Interviewer: One isoleucine on a strand of the target meets all three binding loops of the starting nanobody. The target is an anti-sigma factor antagonist from Spirochaetales: MELKIRKQGEIYIIDVSGDMDLYNTNQLKELFMKMLAKNIERFIINLENVSYIDSSGVGTLINIFSTVKQKNLKFYLANVHGTTKKVLELTKLMGFFPIAPSVEEALGAMQ

The nanobody, numbered sequentially along its chain, starts as: QVQLVESVGGLVQPGDSLRLSCAASGPTFRVIAEAWFRQVPGKEREFVSHIDAFGITKYADSVEGRFTISRDSAKRTVYLQMNTLAPEDTAAYYCAASTWWIVNRVPESDFQSWGQGTLVTVSS

The predicted pose of the binder on its target:
């Protein structure tokens, strides 16, 4: 798993590349917790380059979004496609997450 | 595009301190990390220090404990405090900024904006 961070104003974008599994998903959780500690309130997780996701990866996304909801913060998944989309469909989570087709559309929705 | 201007460096004696500043202008809202690099003429440019979007700092081994990077976001300025300067610290110092950052990496290639450099000379 590789994590790349960008921002547009106060909106932070996390580009996730590679696999999201038991062995690496804590990296994403740790990054998110650091961002919360810095009072970051608007997040986009870009899944464009995620090649594989298992139950641990899905659980991390649920944990992150549940935390965002509890704190009344703003969040989008962007570019849910391929294997990631199939996993979310099979687990009936496509309607659980706020999802945008692209990072650009997620940015627009957070205005 | 983000523009970076370093403060004037200087000529100092061994053991002295010097503080460099780097003022940013333009579309700084996309800047997520800042760094200092240095170059001795005839050598490759080398990493000195980095401050990420979260205020976490990293230093080259040769300067750790002597140099401190800091950020004043209100002034759009990054500082390098250089203490206990030695002749081997003589170099052109460059500030750099990036609009994206790969976690746990600080390669020179990740920085899109660069200052023109400022010369620091520590007399022998």
């Amino acid at each position: 798993m590789e994590l790349k961070i960008r921002k547009q104003g106060e909106i932070y974008i996390i580009d996730v590349s590679g696999d999201m599994d038991l062995y690496n998903t804590n990296q994403l959780k740790e990054l998110f917790m650091k961002m919360l500690a810095k009072n970051i309130e608007r997040f986009i997780i870009n899944l464009e380059n995620v090649s594989y996701i298992d139950s641990s990866g899905v659980g991390t996304l649920i944990n992150i979004f549940s935390t965002v909801k509890q704190k009344n913060l703003k969040f989008y998944l962007a570019n849910v496609h391929g294997t990631t989309k199939k996993v979310l469909e099979l687990t009936k989570l496509m309607g659980f997450f706020p999802i945008a087709p692209s990072v650009e559309e997620a940015l627009g929705a957070m205005q | 595009q983000v523009q970076l201007v370093e403060s004037v460096g200087g000529l100092v004696q061994p053991g002295d301190s010097l503080r460099l500043s780097c003022a940013a202008s333009g579309p700084t809202f996309r800047v997520i990390a800042e760094a200092w690099f240095r170059q001795v003429p005839g050598k490759e440019r080398e990493f000195v220090s980095h401050i990420d979007a979260f205020g976490i700092t990293k230093y080259a081994d040769s300067v750790e404990g002597r140099f401190t990077i800091s950020r004043d976001s209100a002034k759009r300025t990054v500082y390098l405090q250089m203490n206990t300067l030695a002749p081997e610290d003589t170099a052109a110092y460059y500030c750099a900024a990036s609009t994206w950052w790969i976690v746990n990496r600080v390669p020179e290639s990740d920085f899109q904006s660069w200052g023109q450099g400022t010369l620091v000379t520590v007399s022998s």

How do they fit together?

Designer: That isoleucine is target I5. The nanobody's CDR3 pairs with its strand, CDR1 sits farther along, and CDR2 reaches a neighboring helix. All structures and binding effects here are computed, and none has been checked by experiment. Each candidate is compared with the parent, the best design so far.

Interviewer: Binder R30, in CDR1, grazes target K7 and Q8. What does R30N do?

Designer: Predicted affinity rises sharply, and this becomes the parent. Asparagine packs against target Q8 and hydrogen-bonds to it and to the G9 backbone. A short amide probably suits this turn better than a long, flexible arginine.

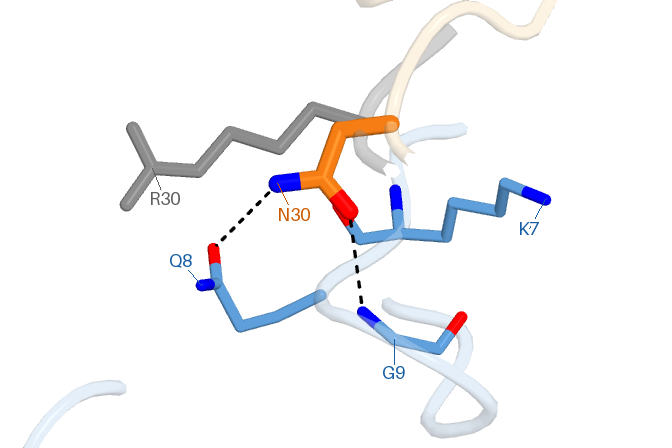
R30N, with the old side chain gray, the new one orange, and target K7, Q8 and G9 blue. Dashes in these pictures mark polar contacts in a single prediction; some don't hold up in repeat predictions, and the text doesn't count them.

Interviewer: In CDR2, F54 rests against target I5, L31, M35 and K38, with a backbone hydrogen bond to K38. What about F54Y?

Designer: The predicted effect is strongly negative, and no reliable pose emerges. The added hydroxyl may be unwelcome in this largely hydrophobic patch.

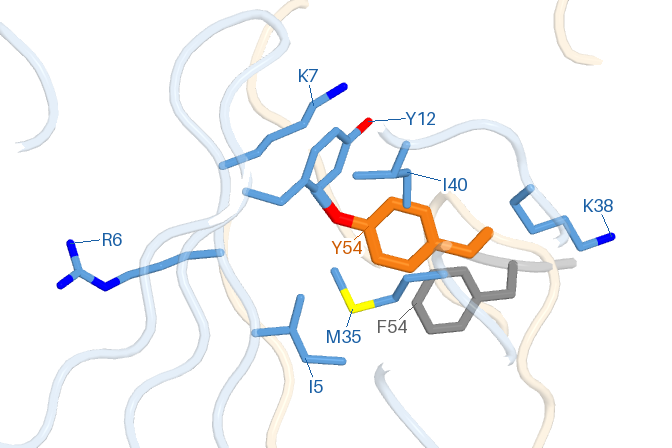
F54Y beside target I5, Y12, M35, K38 and I40.

Interviewer: Suppose F54N changes that same ring while N30T replaces the amide bonded to target Q8 and G9?

Designer: Predicted affinity falls steeply, and the binder's placement is uncertain. Either the lost ring or the lost amide could be responsible.

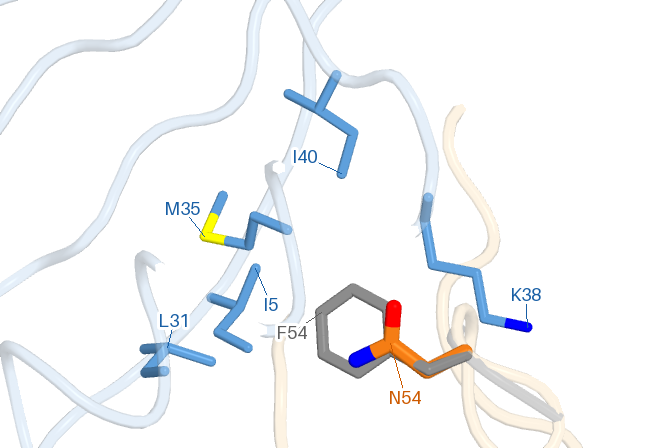
F54N laid onto the parent's pose, near target I5, L31, M35, K38 and I40.

Interviewer: W100, in CDR3, lies against target K4. How does W100Y fare?

Designer: Predicted affinity is essentially unchanged, so the parent stays. Tyrosine keeps the contact, suggesting that either ring can cover the lysine's hydrocarbon stem.

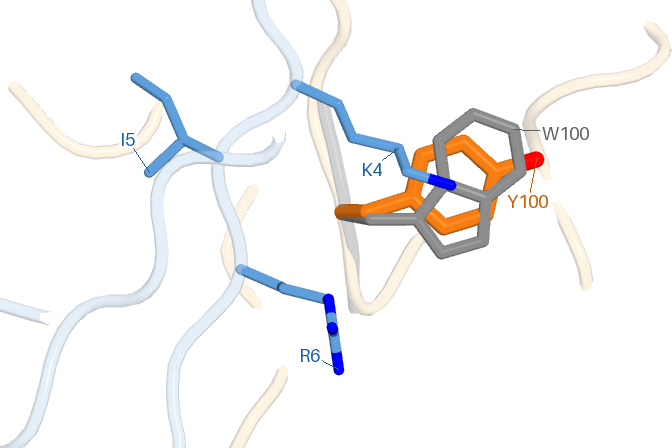
W100Y with target K4, I5 and R6.

Interviewer: Binder F29 has a backbone hydrogen bond to target K7, and binder I102 touches target E2 and K4. What follows from F29Y with I102K?

Designer: Predicted affinity falls. The lysine adds a salt bridge to target E2, but the tyrosine only brushes target K7, and binder F54 trades target L31 for Y12. The losses may outweigh the new charge pair.

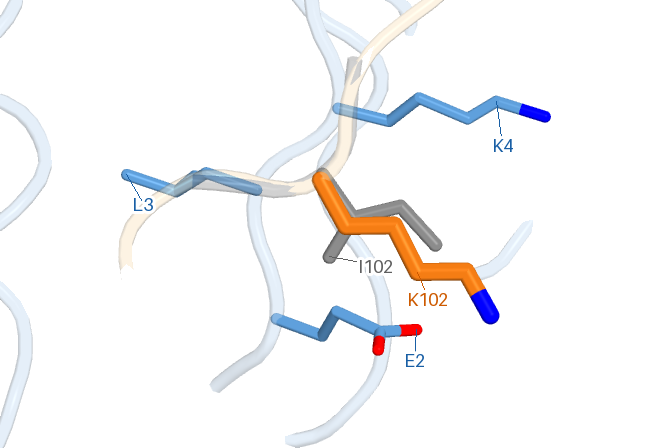
I102K with target E2, L3 and K4.

Interviewer: And I102F alone, against the same E2 and K4?

Designer: The predicted effect is negative. The ring touches both residues too, so the contacts leave the decline unexplained.

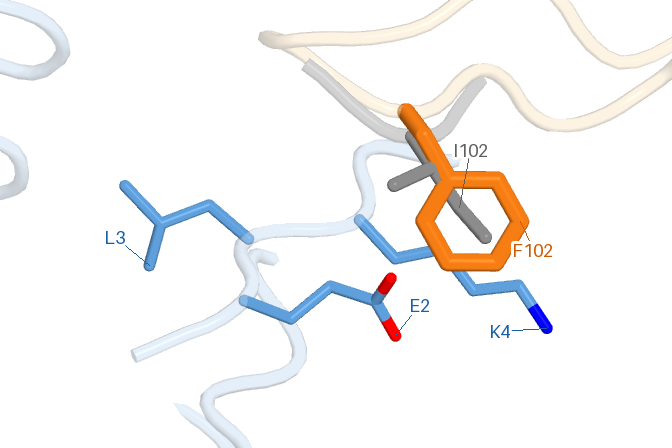
I102F beside target E2, L3 and K4.

Interviewer: Binder W101 lies on target I5 and pairs with it backbone to backbone. What happens with W101F?

Designer: Predicted affinity rises, and the replacement is carried forward. Both interactions persist. Binder I56 now reaches target K34, while binder F54 and V103 leave target I5. The smaller ring may let the loops settle differently.

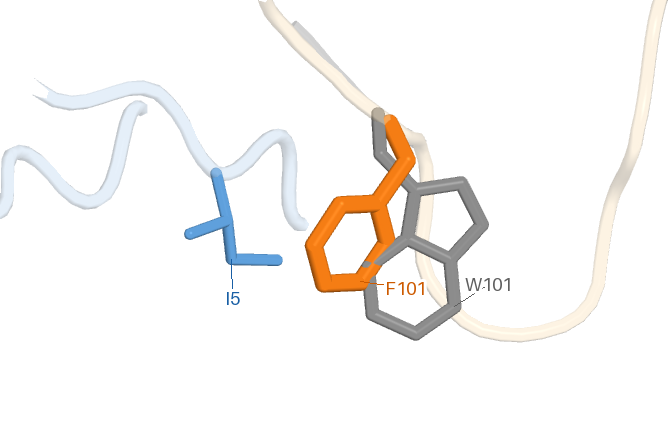
W101F against target I5.

Interviewer: Binder F54 now touches target L31, M35, K38 and I40. What does F54Y do in this parent?

Designer: It lowers predicted affinity greatly. Tyrosine keeps those contacts and the backbone bond, and even adds target I5. The cost may lie in burying a hydroxyl without a good partner.

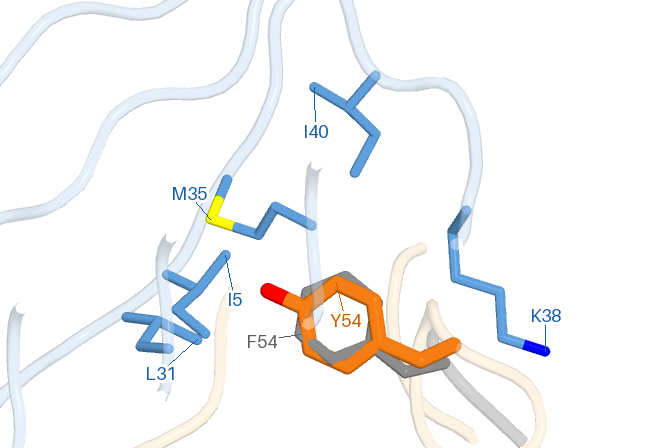
F54Y among target I5, L31, M35, K38 and I40.

Interviewer: Binder I32 contacts target I5, R6, K7 and Y12. What if I32H accompanies F29I, at the position bonded to target K7?

Designer: The predicted effect is severely negative, with no dependable pose. A polar histidine may fit poorly where isoleucine sits, though the two replacements cannot be separated.

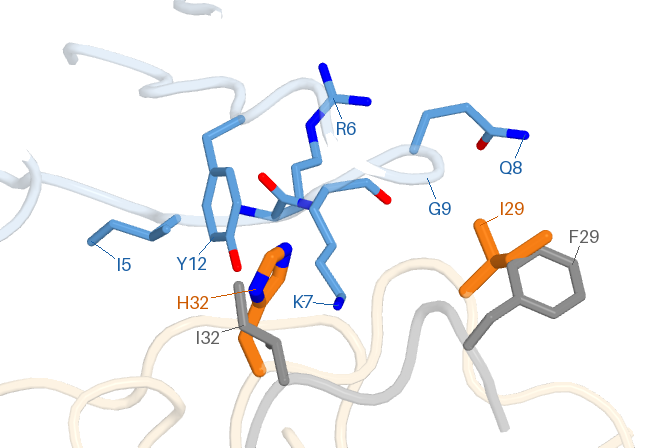
I32H and F29I laid onto the parent's pose, near target I5 through G9 and Y12.

Interviewer: Another candidate combines I32V, I56P, F101L and I102V. On the target, the old residues touch, respectively, the patch around R6, then K34, then I5, then E2 and K4. The result?

Designer: Predicted affinity falls. Binder V32 keeps only target K7, P56 has no lasting contact, and V102 keeps only target E2, while L101 preserves the strand pairing. Thinner packing is a plausible cause.

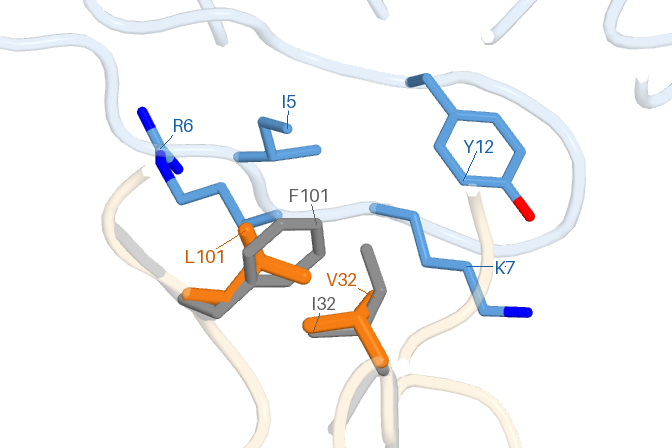
I32V and F101L with target I5, R6, K7 and Y12.

Interviewer: What about F101I alone, replacing the ring on target I5?

Designer: Its predicted effect is negative. The local interactions survive, but binder I32, F54 and I56 lose target K7, L31 and K34 respectively, despite gains elsewhere. This side chain seems to influence how the other loops sit.

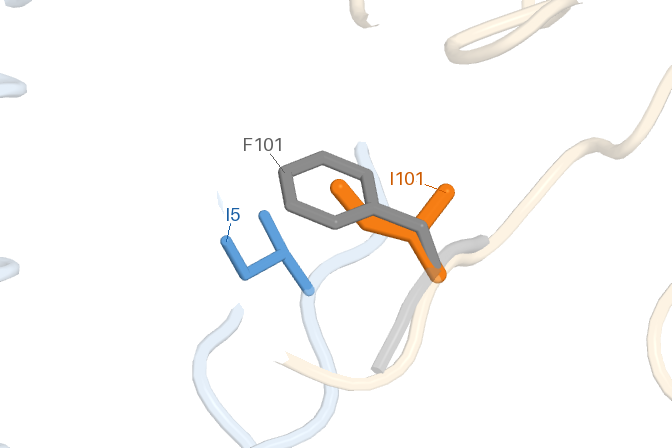
F101I against target I5.

Interviewer: Binder F54 meets the target helix, and W100 covers target K4. How do F54I and W100Q fare together?

Designer: There is a large fall in predicted affinity. Glutamine still touches target K4, but isoleucine, while gaining target I5, loses L31, K38 and the backbone bond. Its shorter reach is a likely contributor.

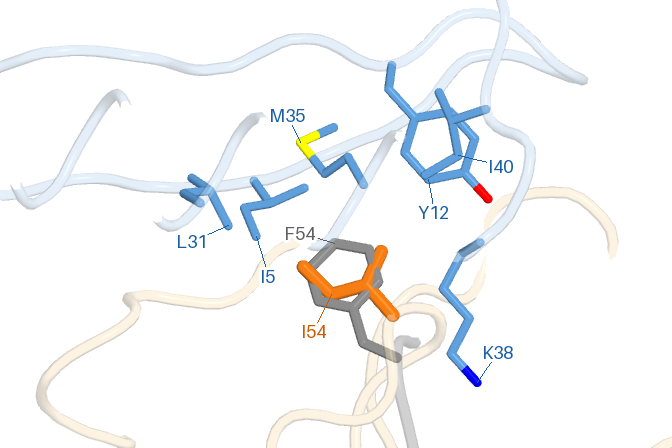
F54I among target I5, Y12, L31, M35, K38 and I40.

Interviewer: And W100I with I102K, where both old residues touch target K4, and I102 also touches target E2?

Designer: Predicted affinity falls markedly. Binder I100 touches target K4 and R6, but K102 loses target E2, and F101 stops packing against target I5. Removing a ring while placing lysine beside lysine may unsettle this stretch.

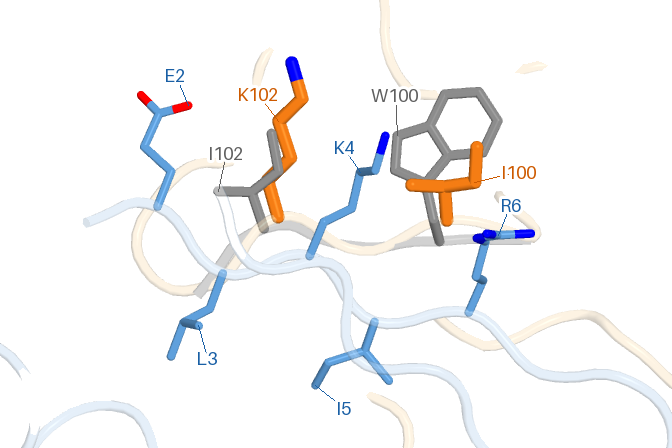
W100I and I102K along target E2 through R6.

Interviewer: Binder F29 bonds to target K7, and binder R105 forms a salt bridge with target E2. What do F29E and R105K bring?

Designer: The predicted effect is positive, and both enter the parent. Both interactions remain, while binder V103 regains target I5 and F54 loses target I40. These contacts explain little, though glutamate may complement the target's basic strand.

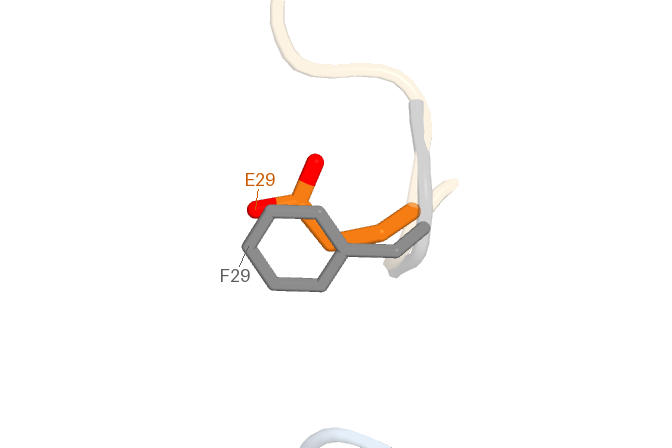
F29E in close-up.

Interviewer: Consider D52A, G55D, T99K and E108R. Binder T99 skims target I5, R6 and K7, and the others make no stable contact. What happens?

Designer: Predicted affinity rises, and all four are kept. Binder D55 packs against target K38 and forms a salt bridge with it, while F54 gains target I5, Y12 and I40. The other three engage the target no more than before. The bridge is a plausible reason, but no candidate isolates it.

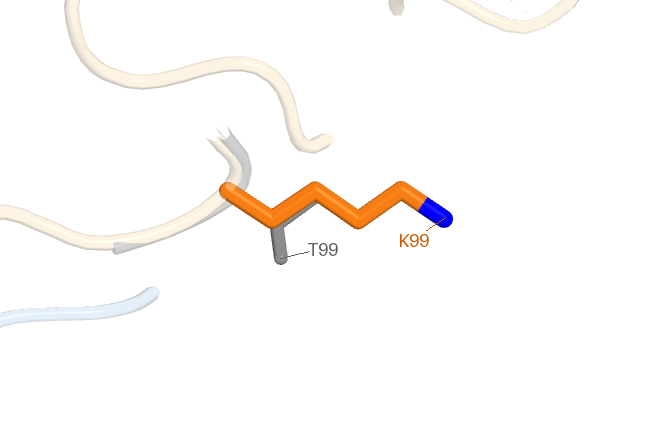
T99K in close-up.

Interviewer: Binder W100 now covers target K4 and R6, and I32 still touches target I5, R6, K7 and Y12. What about I32V with W100E?

Designer: The predicted effect is negative. Glutamate forms a salt bridge with target K4 but loses R6, and valine loses target I5 and Y12. A charge pair apparently fails to repay lost packing.

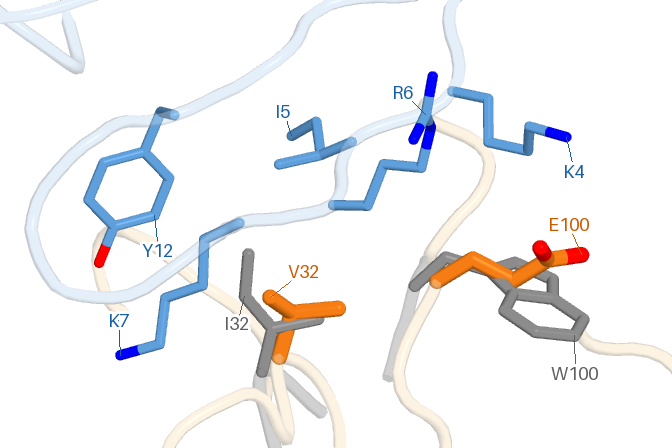
I32V and W100E with target K4 through K7 and Y12.

Interviewer: Take I32T, D55S, F101R and I102V. On the target, the old residues meet the patch around R6, then K38, then I5, then E2 and K4. How does this candidate do?

Designer: Predicted affinity falls a long way, and no trustworthy pose is found. Making two hydrophobic positions polar while removing a salt bridge may disrupt too much at once.

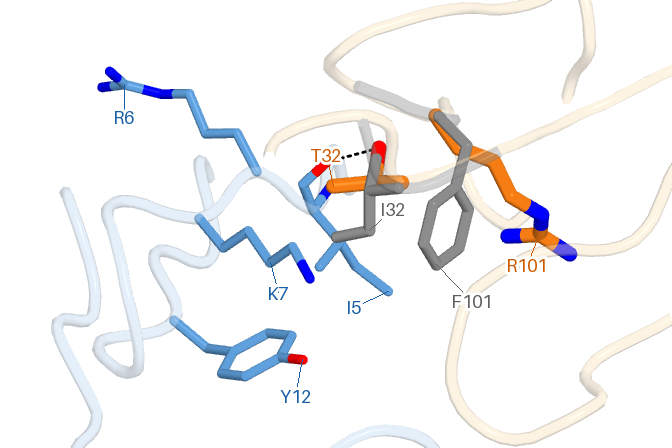
I32T and F101R near target I5, R6, K7 and Y12.

Interviewer: Which design comes out best overall?

Designer: The one carrying F29E, R30N, D52A, G55D, T99K, W101F, R105K and E108R. Its predicted affinity is far above the start's, and its interface is modeled with confidence: QVQLVESVGGLVQPGDSLRLSCAASGPTENVIAEAWFRQVPGKEREFVSHIAAFDITKYADSVEGRFTISRDSAKRTVYLQMNTLAPEDTAAYYCAASKWFIVNKVPRSDFQSWGQGTLVTVSS

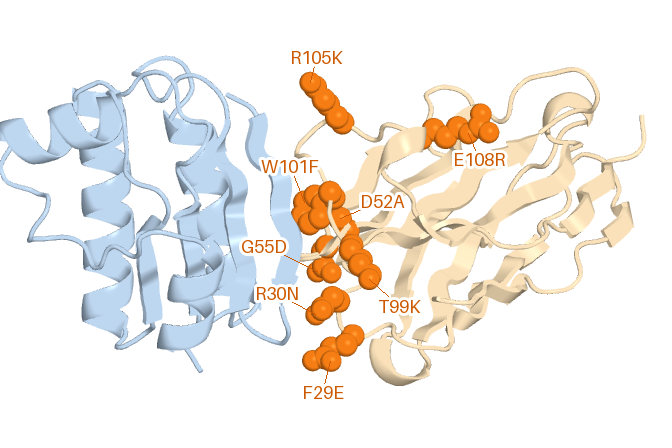
The final complex, with the target pale blue, the binder pale orange, and side chains that differ from the start as orange spheres.

Interviewer: What does this target want from a binder?

Designer: The predictions favor backbone pairing of binder F101 and V103 with target I5 and L3, surrounded by well-fitted hydrophobic side chains. On the binder, that means phenylalanine at 54 and 101, isoleucine at 32 and 102, and an aromatic ring at 100. At the edges, they favor asparagine at 30 for the target's turn at G9. Salt bridges from binder D55 to target K38 and from binder K105 to target E2 also appear useful, though that evidence comes from combined replacements.

They argue most clearly against a hydroxyl on the ring at 54, and also against isoleucine at 101 or phenylalanine at 102. More tentatively, they discourage smaller or polar residues at 32 and 54, and trading hydrophobic packing for charge at 100 or 102.